The target was a SWIM-type domain-containing protein from Morganellaceae.

Target sequence: MRVMKVYCPVCGEQATIRKIQMEGVDNIPHIYCSCNDFECGHTYMLTLTFSHTIQPSNLKSASNQPILPL

Starting minibinder sequence: SDYSDEEIMYIIVRALLIQGLRANGYSVDLITEDMIKNAMEEDIELRPGPSSSIAKPFALKDKDGNIIAKIFVNAILEKDLN

The two are predicted to dock like this:
Amino acid sequence: MRVMKVYCPVCGEQATIRKIQMEGVDNIPHIYCSCNDFECGHTYMLTLTFSHTIQPSNLKSASNQPILPL
Amino acid sequence: SDYSDEEIMYIIVRALLIQGLRANGYSVDLITEDMIKNAMEEDIELRPGPSSSIAKPFALKDKDGNIIAKIFVNAILEKDLN
Repeated sequence: MRVMKVYCPVCGEQATIRKIQMEGVDNIPHIYCSCNDFECGHTYMLTLTFSHTIQPSNLKSASNQPILPL
Repeated sequence: SDYSDEEIMYIIVRALLIQGLRANGYSVDLITEDMIKNAMEEDIELRPGPSSSIAKPFALKDKDGNIIAKIFVNAILEKDLN
């Protein structure tokens, strides 16, 4: 059961993604959402940006592989 | 609204995979449909906040489904449209 869920920052209920735009040079998703709670009705835009990585070398592999046959 | 739920997930997952591969020094030209499908098996929850990032690890997987790295992604509230 694989799902994508987004939540309203005002009331905490689930929201629906209405539109996605890939803007800017870094291919960053701009996600337009509306709250599913009709009494709230909040609409907003969020972005998804990279923060940091746990490297495989901390688990099993050497740091960064040069080629992705993986 | 021109996209189905599956298409929306595909678009987001592909973007996260691209960001993660670049950050780890991999060529994004190596992205395959199997890599995207494997990454779409992850549950994704986005909890935007006004002063905090909600990072959920996104697993980078190879074409066989092996986890090669995990990335943390920020879901940042950019605009209040009300």

All structures and binding effects described here were computed, not measured.

With Ile71Asp and Asp80Ser made in the starting binder, which served as the first template, binding was predicted to be far poorer. Ile71 had rested against target Phe50, and Asp80 had hydrogen-bonded to target His42. The variant could not be placed reliably on the target. Putting a charge beside Phe50 without supplying other nonpolar cover may have been costly, but the two swaps were not separated.

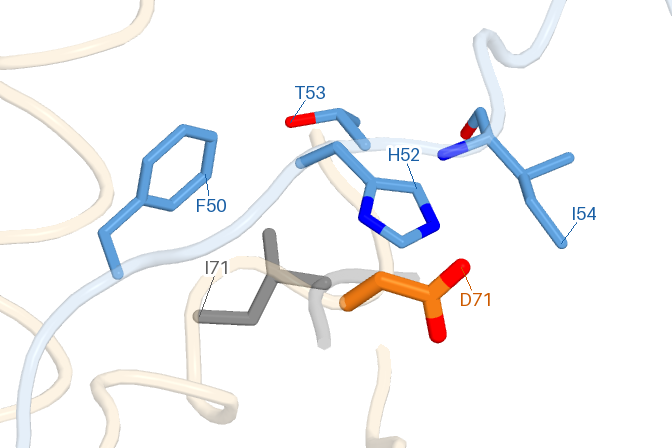
Ile71Asp is overlaid on the template's pose, with the old side chain gray, the new one orange, and target Phe50, His52, Thr53 and Ile54 blue. The close-ups each come from a single predicted structure, whose polar contacts are dashed; a bond that most other predictions lack is treated as absent in the text.

Once Ile8Tyr, Asn24Leu and Asp62Met were made, the modelled interaction was undermined. Tyr8 kept the packing against target Ile17 and Ile20, and Met62 reached target Leu70. Leu24 lay against target Thr53 and Gln55 but could not reproduce the hydrogen bond to Thr53, while binder Gln19 lost its bond to the backbone of target Leu48. The added nonpolar contact apparently did not compensate.

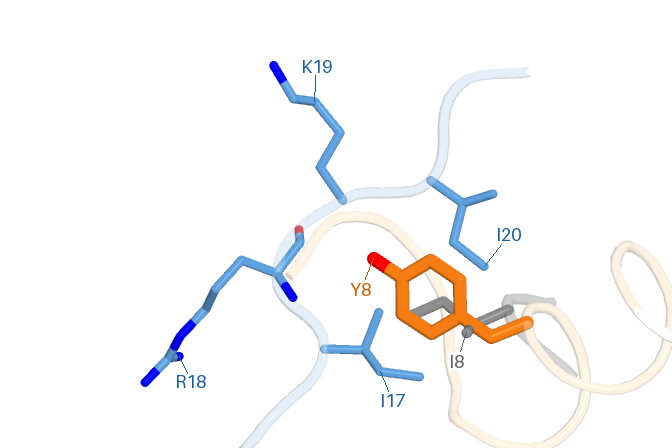
Ile8Tyr is shown with target Ile17, Arg18, Lys19 and Ile20.

Under Leu77Lys and Leu81Phe, the predicted interface became neither stronger nor weaker. Near the end of the binder's third strand, Lys77 retained contact with target Tyr44 but gave up Pro9, whereas Phe81 kept the leucine's partners and added target Met45. Loss and gain may have cancelled, and the template was retained.

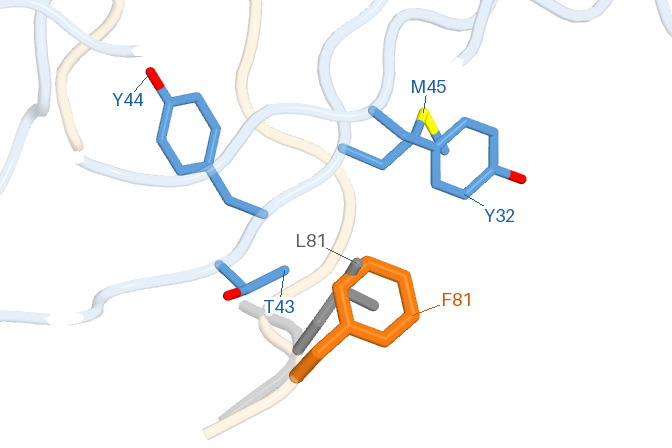
Leu81Phe is shown with target Tyr32, Thr43, Tyr44 and Met45.

With Glu41Leu and Asn74Ala swapped in, the variant was expected to bind much like the template, and it was not adopted. Position 41 lost its backbone hydrogen bond to target Arg2. Ala74 still paired with target Thr49 as the asparagine had, since strand pairing uses main-chain atoms and can survive a change of side chain.

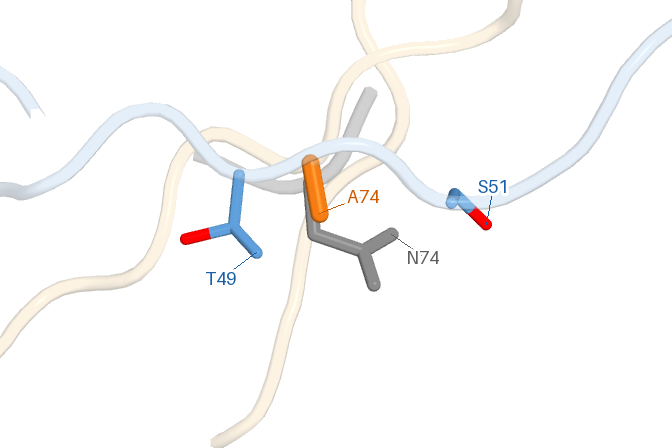
Asn74Ala is shown beside target Thr49 and Ser51.

Given Ile8Met, Tyr26Leu, Lys70Arg and Val73Phe, binding was predicted to be comparable, so the template stood. Met8 and Arg70 preserved their predecessors' contacts, and position 73 shifted from target Leu48 and Thr49 to Thr49 and Phe50. Leu26 lost the tyrosine's contact with target Leu68, and binder Asn24 lost its hydrogen bond to target Thr53, perhaps offsetting any gain.

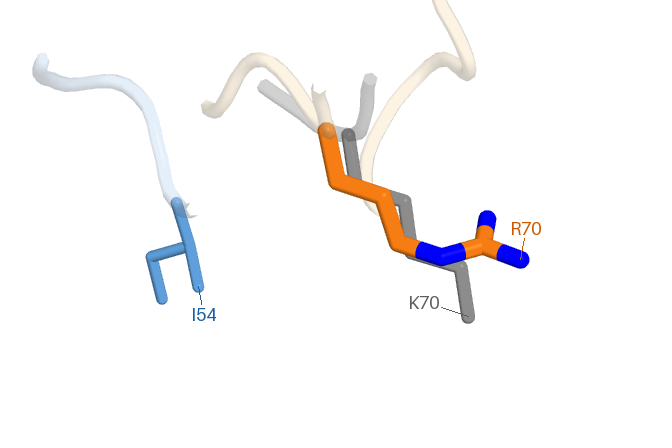
Lys70Arg is shown beside target Ile54.

Once Ile8Met, Ile76Lys and Asp80Ser were made, the computed interaction was strengthened, and this variant became the template. Met8, in the first helix, still lay against target Ile17 and Ile20, and Lys76 kept the backbone pairing with target Thr47. Ser80 actually gave up a hydrogen bond to target His42. These contacts did not explain the improvement.

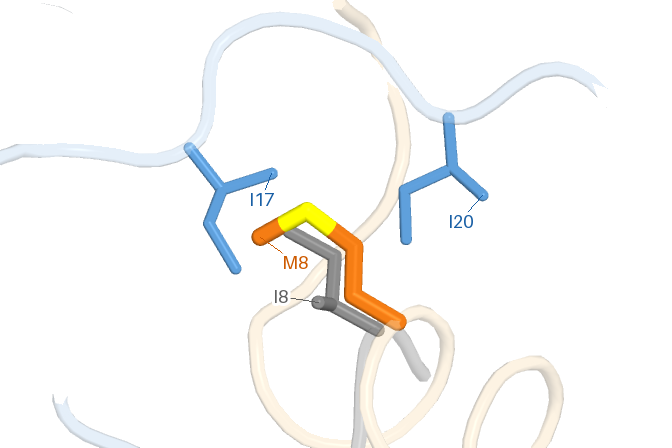
Ile8Met is shown with target Ile17 and Ile20.

Under Leu30Asp, Lys70Asp, Asn74Phe and Glu78Ala, the modelled interface became weaker. The third strand stayed paired, and Phe74 added contact with target Ser51. However, Asp30 lost the leucine's packing against target Leu70, and Ala78 was too short to reach target Thr47. Aspartate is a poor partner for leucine, which may have contributed, though no swap could be blamed alone.

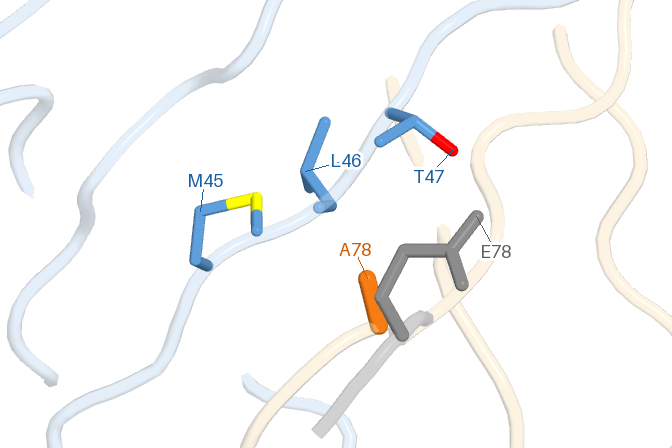
Glu78Ala is shown with target Met45, Leu46 and Thr47.

Swapping in Tyr26His and Ala75Lys gave a weaker predicted binder. Tyr26 had lain against target Ile67 and Leu68, whereas the smaller, more polar histidine only grazed Leu70. Lys75 reached target Leu46 and Leu48, but binder Pro48 lost its own contact with that Leu46. Reduced loop packing and a charge among leucines were both plausible costs.

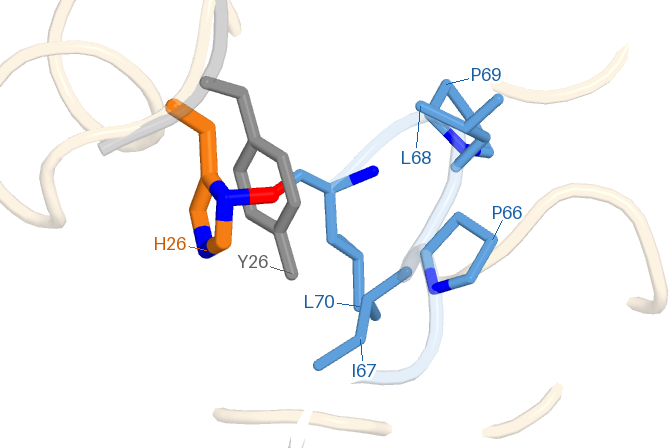
Tyr26His is shown with the target segment from Pro66 to Leu70.

With Met8Ala, Glu42Ala, Pro48Glu and Glu78Lys, binding was expected to be poorer. Ala8 scarcely reached target Ile17 and Ile20, which methionine had covered. Lys78 still lay along target Met45 and Thr47 but no longer hydrogen-bonded to the threonine, while contacts at binder positions 42 and 48 changed little. Uncovering the two isoleucines may have been part of the penalty.

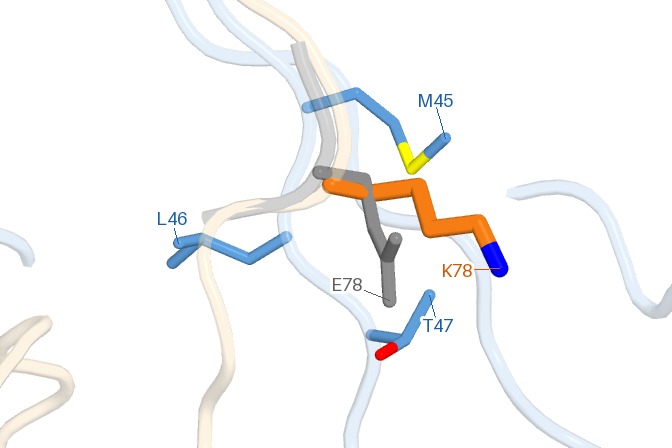
Glu78Lys is shown with target Met45, Leu46 and Thr47.

Once Met9Ile, Asn24Ala, Glu45Asp and Leu81Tyr were made, the predicted interaction was undermined. Ile9 exchanged target Arg2 for Val3, and Asp45 stayed against target Tyr7. Ala24 lost the hydrogen bond to target Thr53, and Tyr81 left target Tyr32, although its backbone gained a bond to His42. The losses at positions 24 and 81 offered a possible explanation.

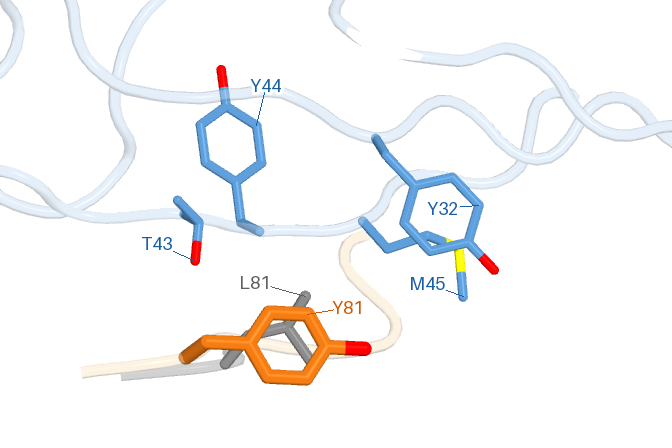
Leu81Tyr is shown with target Tyr32, Thr43, Tyr44 and Met45.

Under Tyr26Met, Ile71Asp and Val73Phe, the computed interface was about as strong as before, and the template was kept. Asp71 touched target Phe50 and hydrogen-bonded to Thr53, while Phe73 moved from target Leu48 to Thr49 and Phe50. Against these possible gains, Met26 held target Leu68 but not Ile67, and binder Asn24 lost its own bond to Thr53.

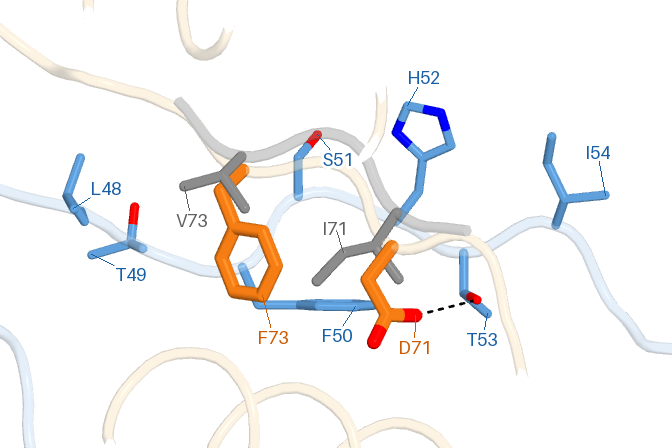
Ile71Asp and Val73Phe are shown along the target strand from Leu48 to Ile54.

With Ala15Gln, Ile18Tyr, Met40Leu and Glu41Arg swapped in, the variant ended up a far weaker predicted binder. Ala15 had fitted against target Pro29, whereas glutamine turned to Asn27 and the backbone of Asp26. Tyr18 lost target Asn27, and Arg41 lost the hydrogen bond to the like-charged target Arg2. Binder Met8 and Ile12 also shed packing, suggesting that the bulkier residues had unsettled the first helix.

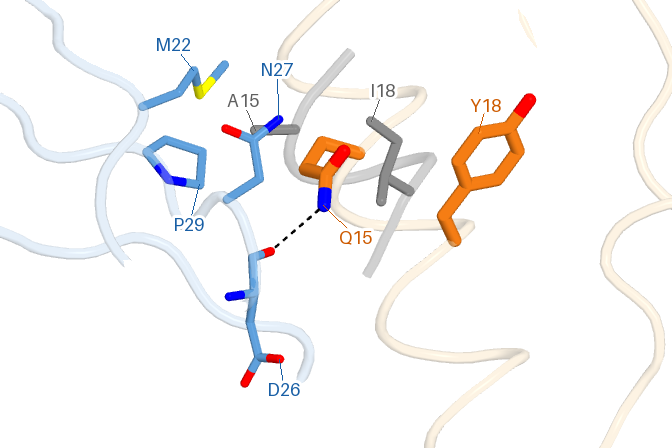
Ala15Gln and Ile18Tyr are shown with target Met22, Asp26, Asn27 and Pro29.

Given Gln19Trp, Lys70Glu, Phe72Tyr and Ala75Met, binding was predicted to be poorer. Glu70 and Tyr72 kept the existing contacts, and Met75 added packing against target Leu46 and Leu48. The amide of Gln19 had hydrogen-bonded to the target backbone at Asn27, Leu48 and Phe50, while tryptophan offered only packing. Broader contact probably could not make up for leaving those backbone groups without their partner.

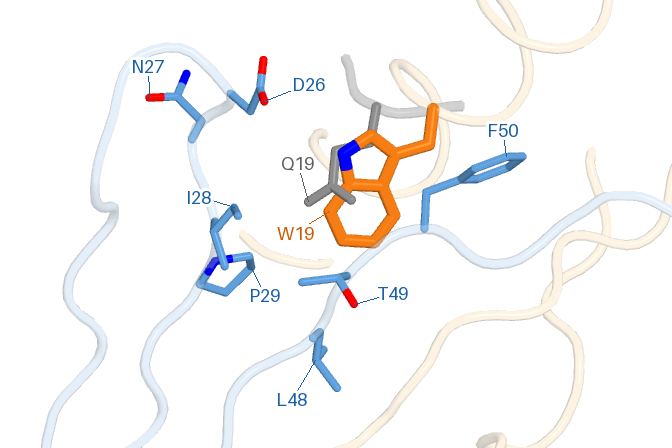
Gln19Trp is shown with target Asp26 to Pro29 and Leu48 to Phe50.

Once Ile18Glu and Asp62Asn were made, the modelled interaction was weakened. Ile18 had rested on target Asn27, which glutamate hardly reached, and Asn62 merely brushed target Pro69. The lost helix contact may have mattered more than a new hydrogen bond from binder Tyr26 to the backbone of target Leu68.

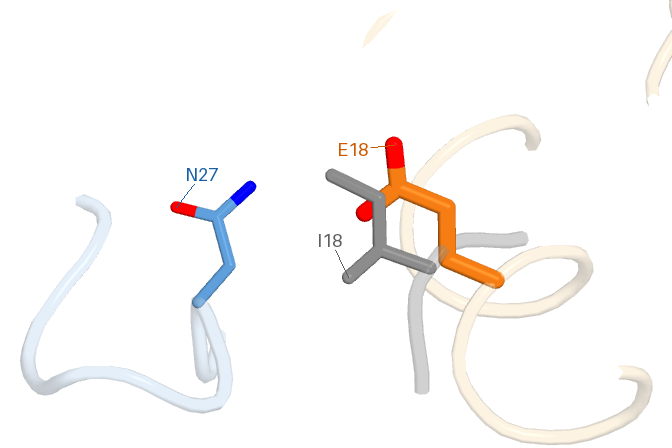
Ile18Glu is shown beside target Asn27.

Under Met9Thr, Asp43Glu, Leu46Ile and Glu78Ala, the predicted interface became stronger, and all four swaps entered the template. Thr9 packed against target Val3 and Met4 and hydrogen-bonded to the Met4 backbone. The longer Glu43 traded a bond to the backbone of target Val3 for a salt bridge with Lys5, and Ile46 added target Met4 while keeping its strand pairing. Together, these changes near the target's N-terminus probably outweighed any cost of Ala78 leaving target Thr47.

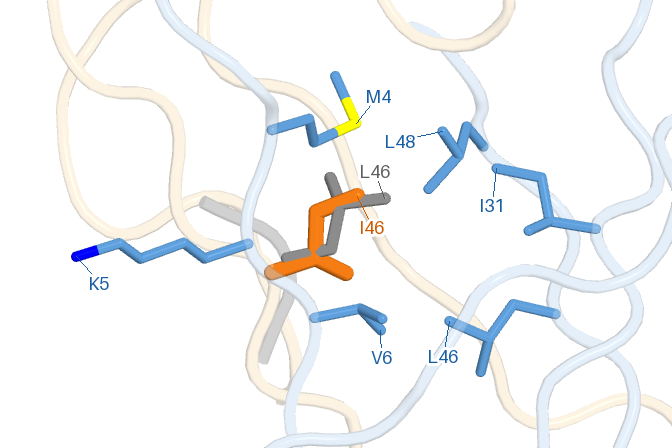
Leu46Ile is shown with target Met4, Lys5, Val6, Ile31, Leu46 and Leu48.

Swapping in Glu43Leu, Ile68Val, Ile71Leu and Leu81Met left a variant expected to bind far more weakly. Leu71 kept the isoleucine's partners, and Val68 reached target Pro69. Leu43, however, could not form the salt bridge with target Lys5, and Met81 made backbone hydrogen bonds but no longer packed against target Tyr32, Thr43 and Tyr44. The two losses may have compounded each other.

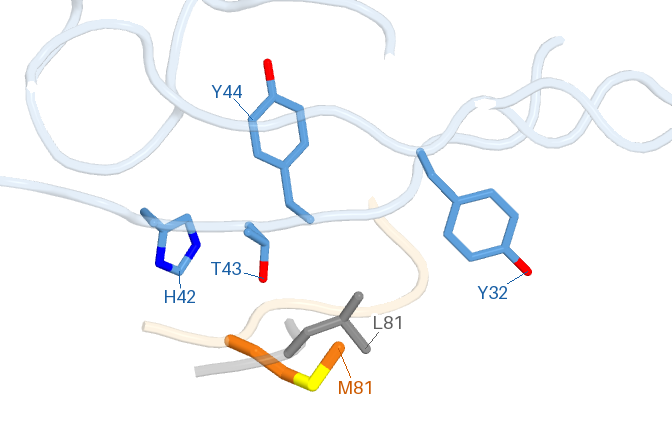
Leu81Met is shown with target Tyr32, His42, Thr43 and Tyr44.

With Ile71Asp and Val73Phe, binding was predicted to be better, and the pair joined the template. Asp71 stayed against target Phe50 and added a hydrogen bond to Thr53, while Phe73 exchanged target Leu48 for Phe50. The new ring may have supplied the nonpolar cover that aspartate lacked in the first variant. The same pair had been neutral alongside Tyr26Met on an earlier template, so either that swap or the different background could have masked its benefit.

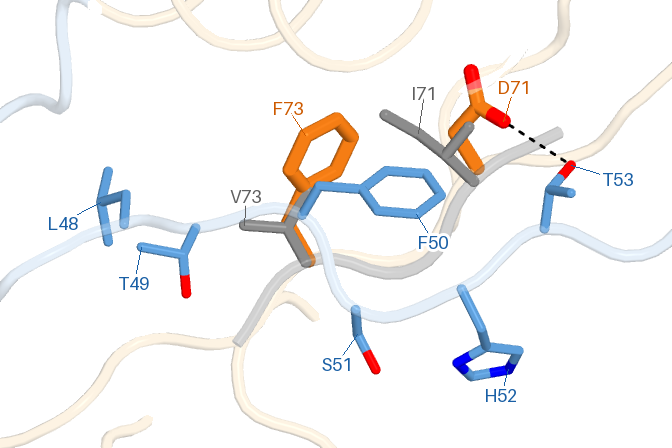
Ile71Asp and Val73Phe are shown along the target strand from Leu48 to Thr53.

Once Ile11Tyr, Ile12Asp and Met40Val were made, the computed interaction was severely undermined. Ile11 had touched target Ile20, Ile12 had nestled among target Met4, Ile20 and Ile31, and Met40 had engaged target Met1 and Arg2. No dependable bound arrangement emerged for the variant. A charge in the hydrophobic site of position 12 was a likely cause, although it was not tested alone.

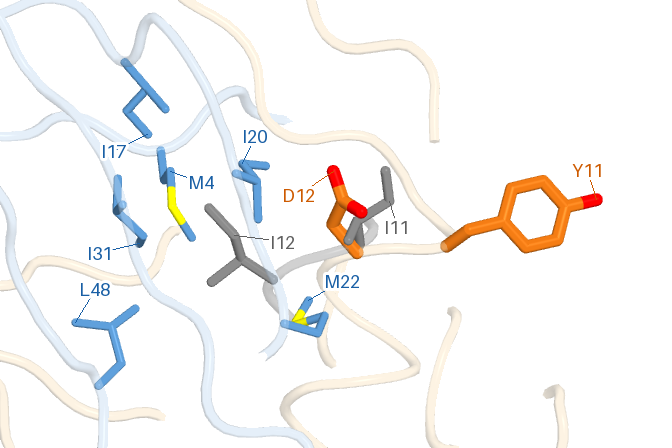
Ile12Asp and Ile11Tyr are overlaid on the template's pose, with target Met4, Ile17, Ile20, Met22, Ile31 and Leu48.

Under Thr9Glu and Tyr26Leu, the modelled interface became weaker. Glu9 kept the hydrogen bond to the backbone of target Met4 but lost Val3, and other binder contacts with target Met1 and Val3 fell away. Leu26 lost target Pro66 and Leu68. Either swap could have contributed, although Tyr26Leu had earlier appeared in a neutral variant.

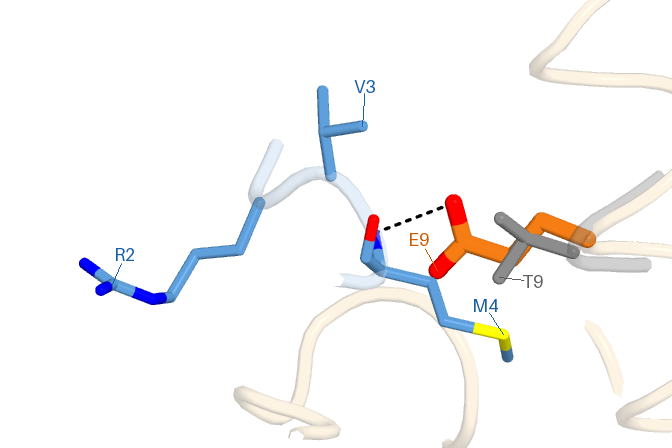
Thr9Glu is shown with target Arg2, Val3 and Met4.

The best design overall was the template carrying Ile8Met, Met9Thr, Asp43Glu, Leu46Ile, Ile71Asp, Val73Phe, Ile76Lys, Glu78Ala and Asp80Ser. It was predicted to bind far better than the starting design, and its interface was modelled with confidence.

Final sequence: SDYSDEEMTYIIVRALLIQGLRANGYSVDLITEDMIKNAMEEEIEIRPGPSSSIAKPFALKDKDGNIIAKDFFNAKLAKSLN

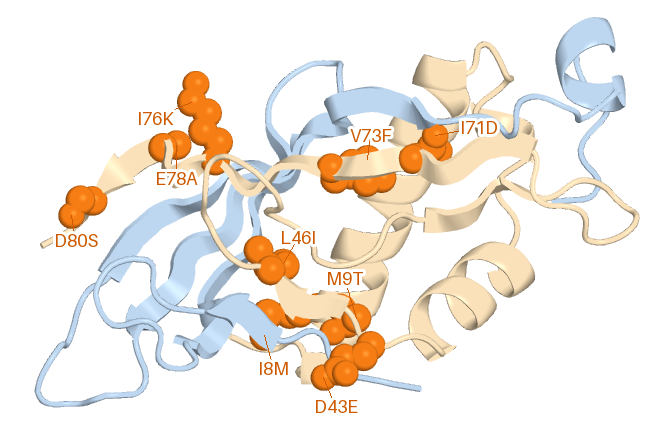
The final complex is shown with the target pale blue, the binder pale orange, and side chains that differ from the start as orange spheres.

For this target, the predictions favored a binder that paired backbone to backbone with two target strands, using binder positions 44 to 46 along target Lys5 to Tyr7, and positions 70 to 81 along target Thr43 to Ile54. The first helix supplied nonpolar packing, with sizeable hydrophobic residues at 8, 11 and 12, a small one at 15 and isoleucine retained at 18. Favored polar residues had definite partners: binder Thr9 and Gln19 with the target backbone, Glu43 with target Lys5, and Asp71 with target Thr53, the last when accompanied by Phe73 against target Phe50. Binder Tyr26, Ile46 and Leu81 completed the packing.

The predictions disfavored variants that put a charge at 12, 18 or 30, added bulk at 15, 19 or 75, removed the amide at 24 or the acid at 43, or drew position 81 away from target Tyr32. Because the swaps came in groups, each of these preferences remained an inference from combinations.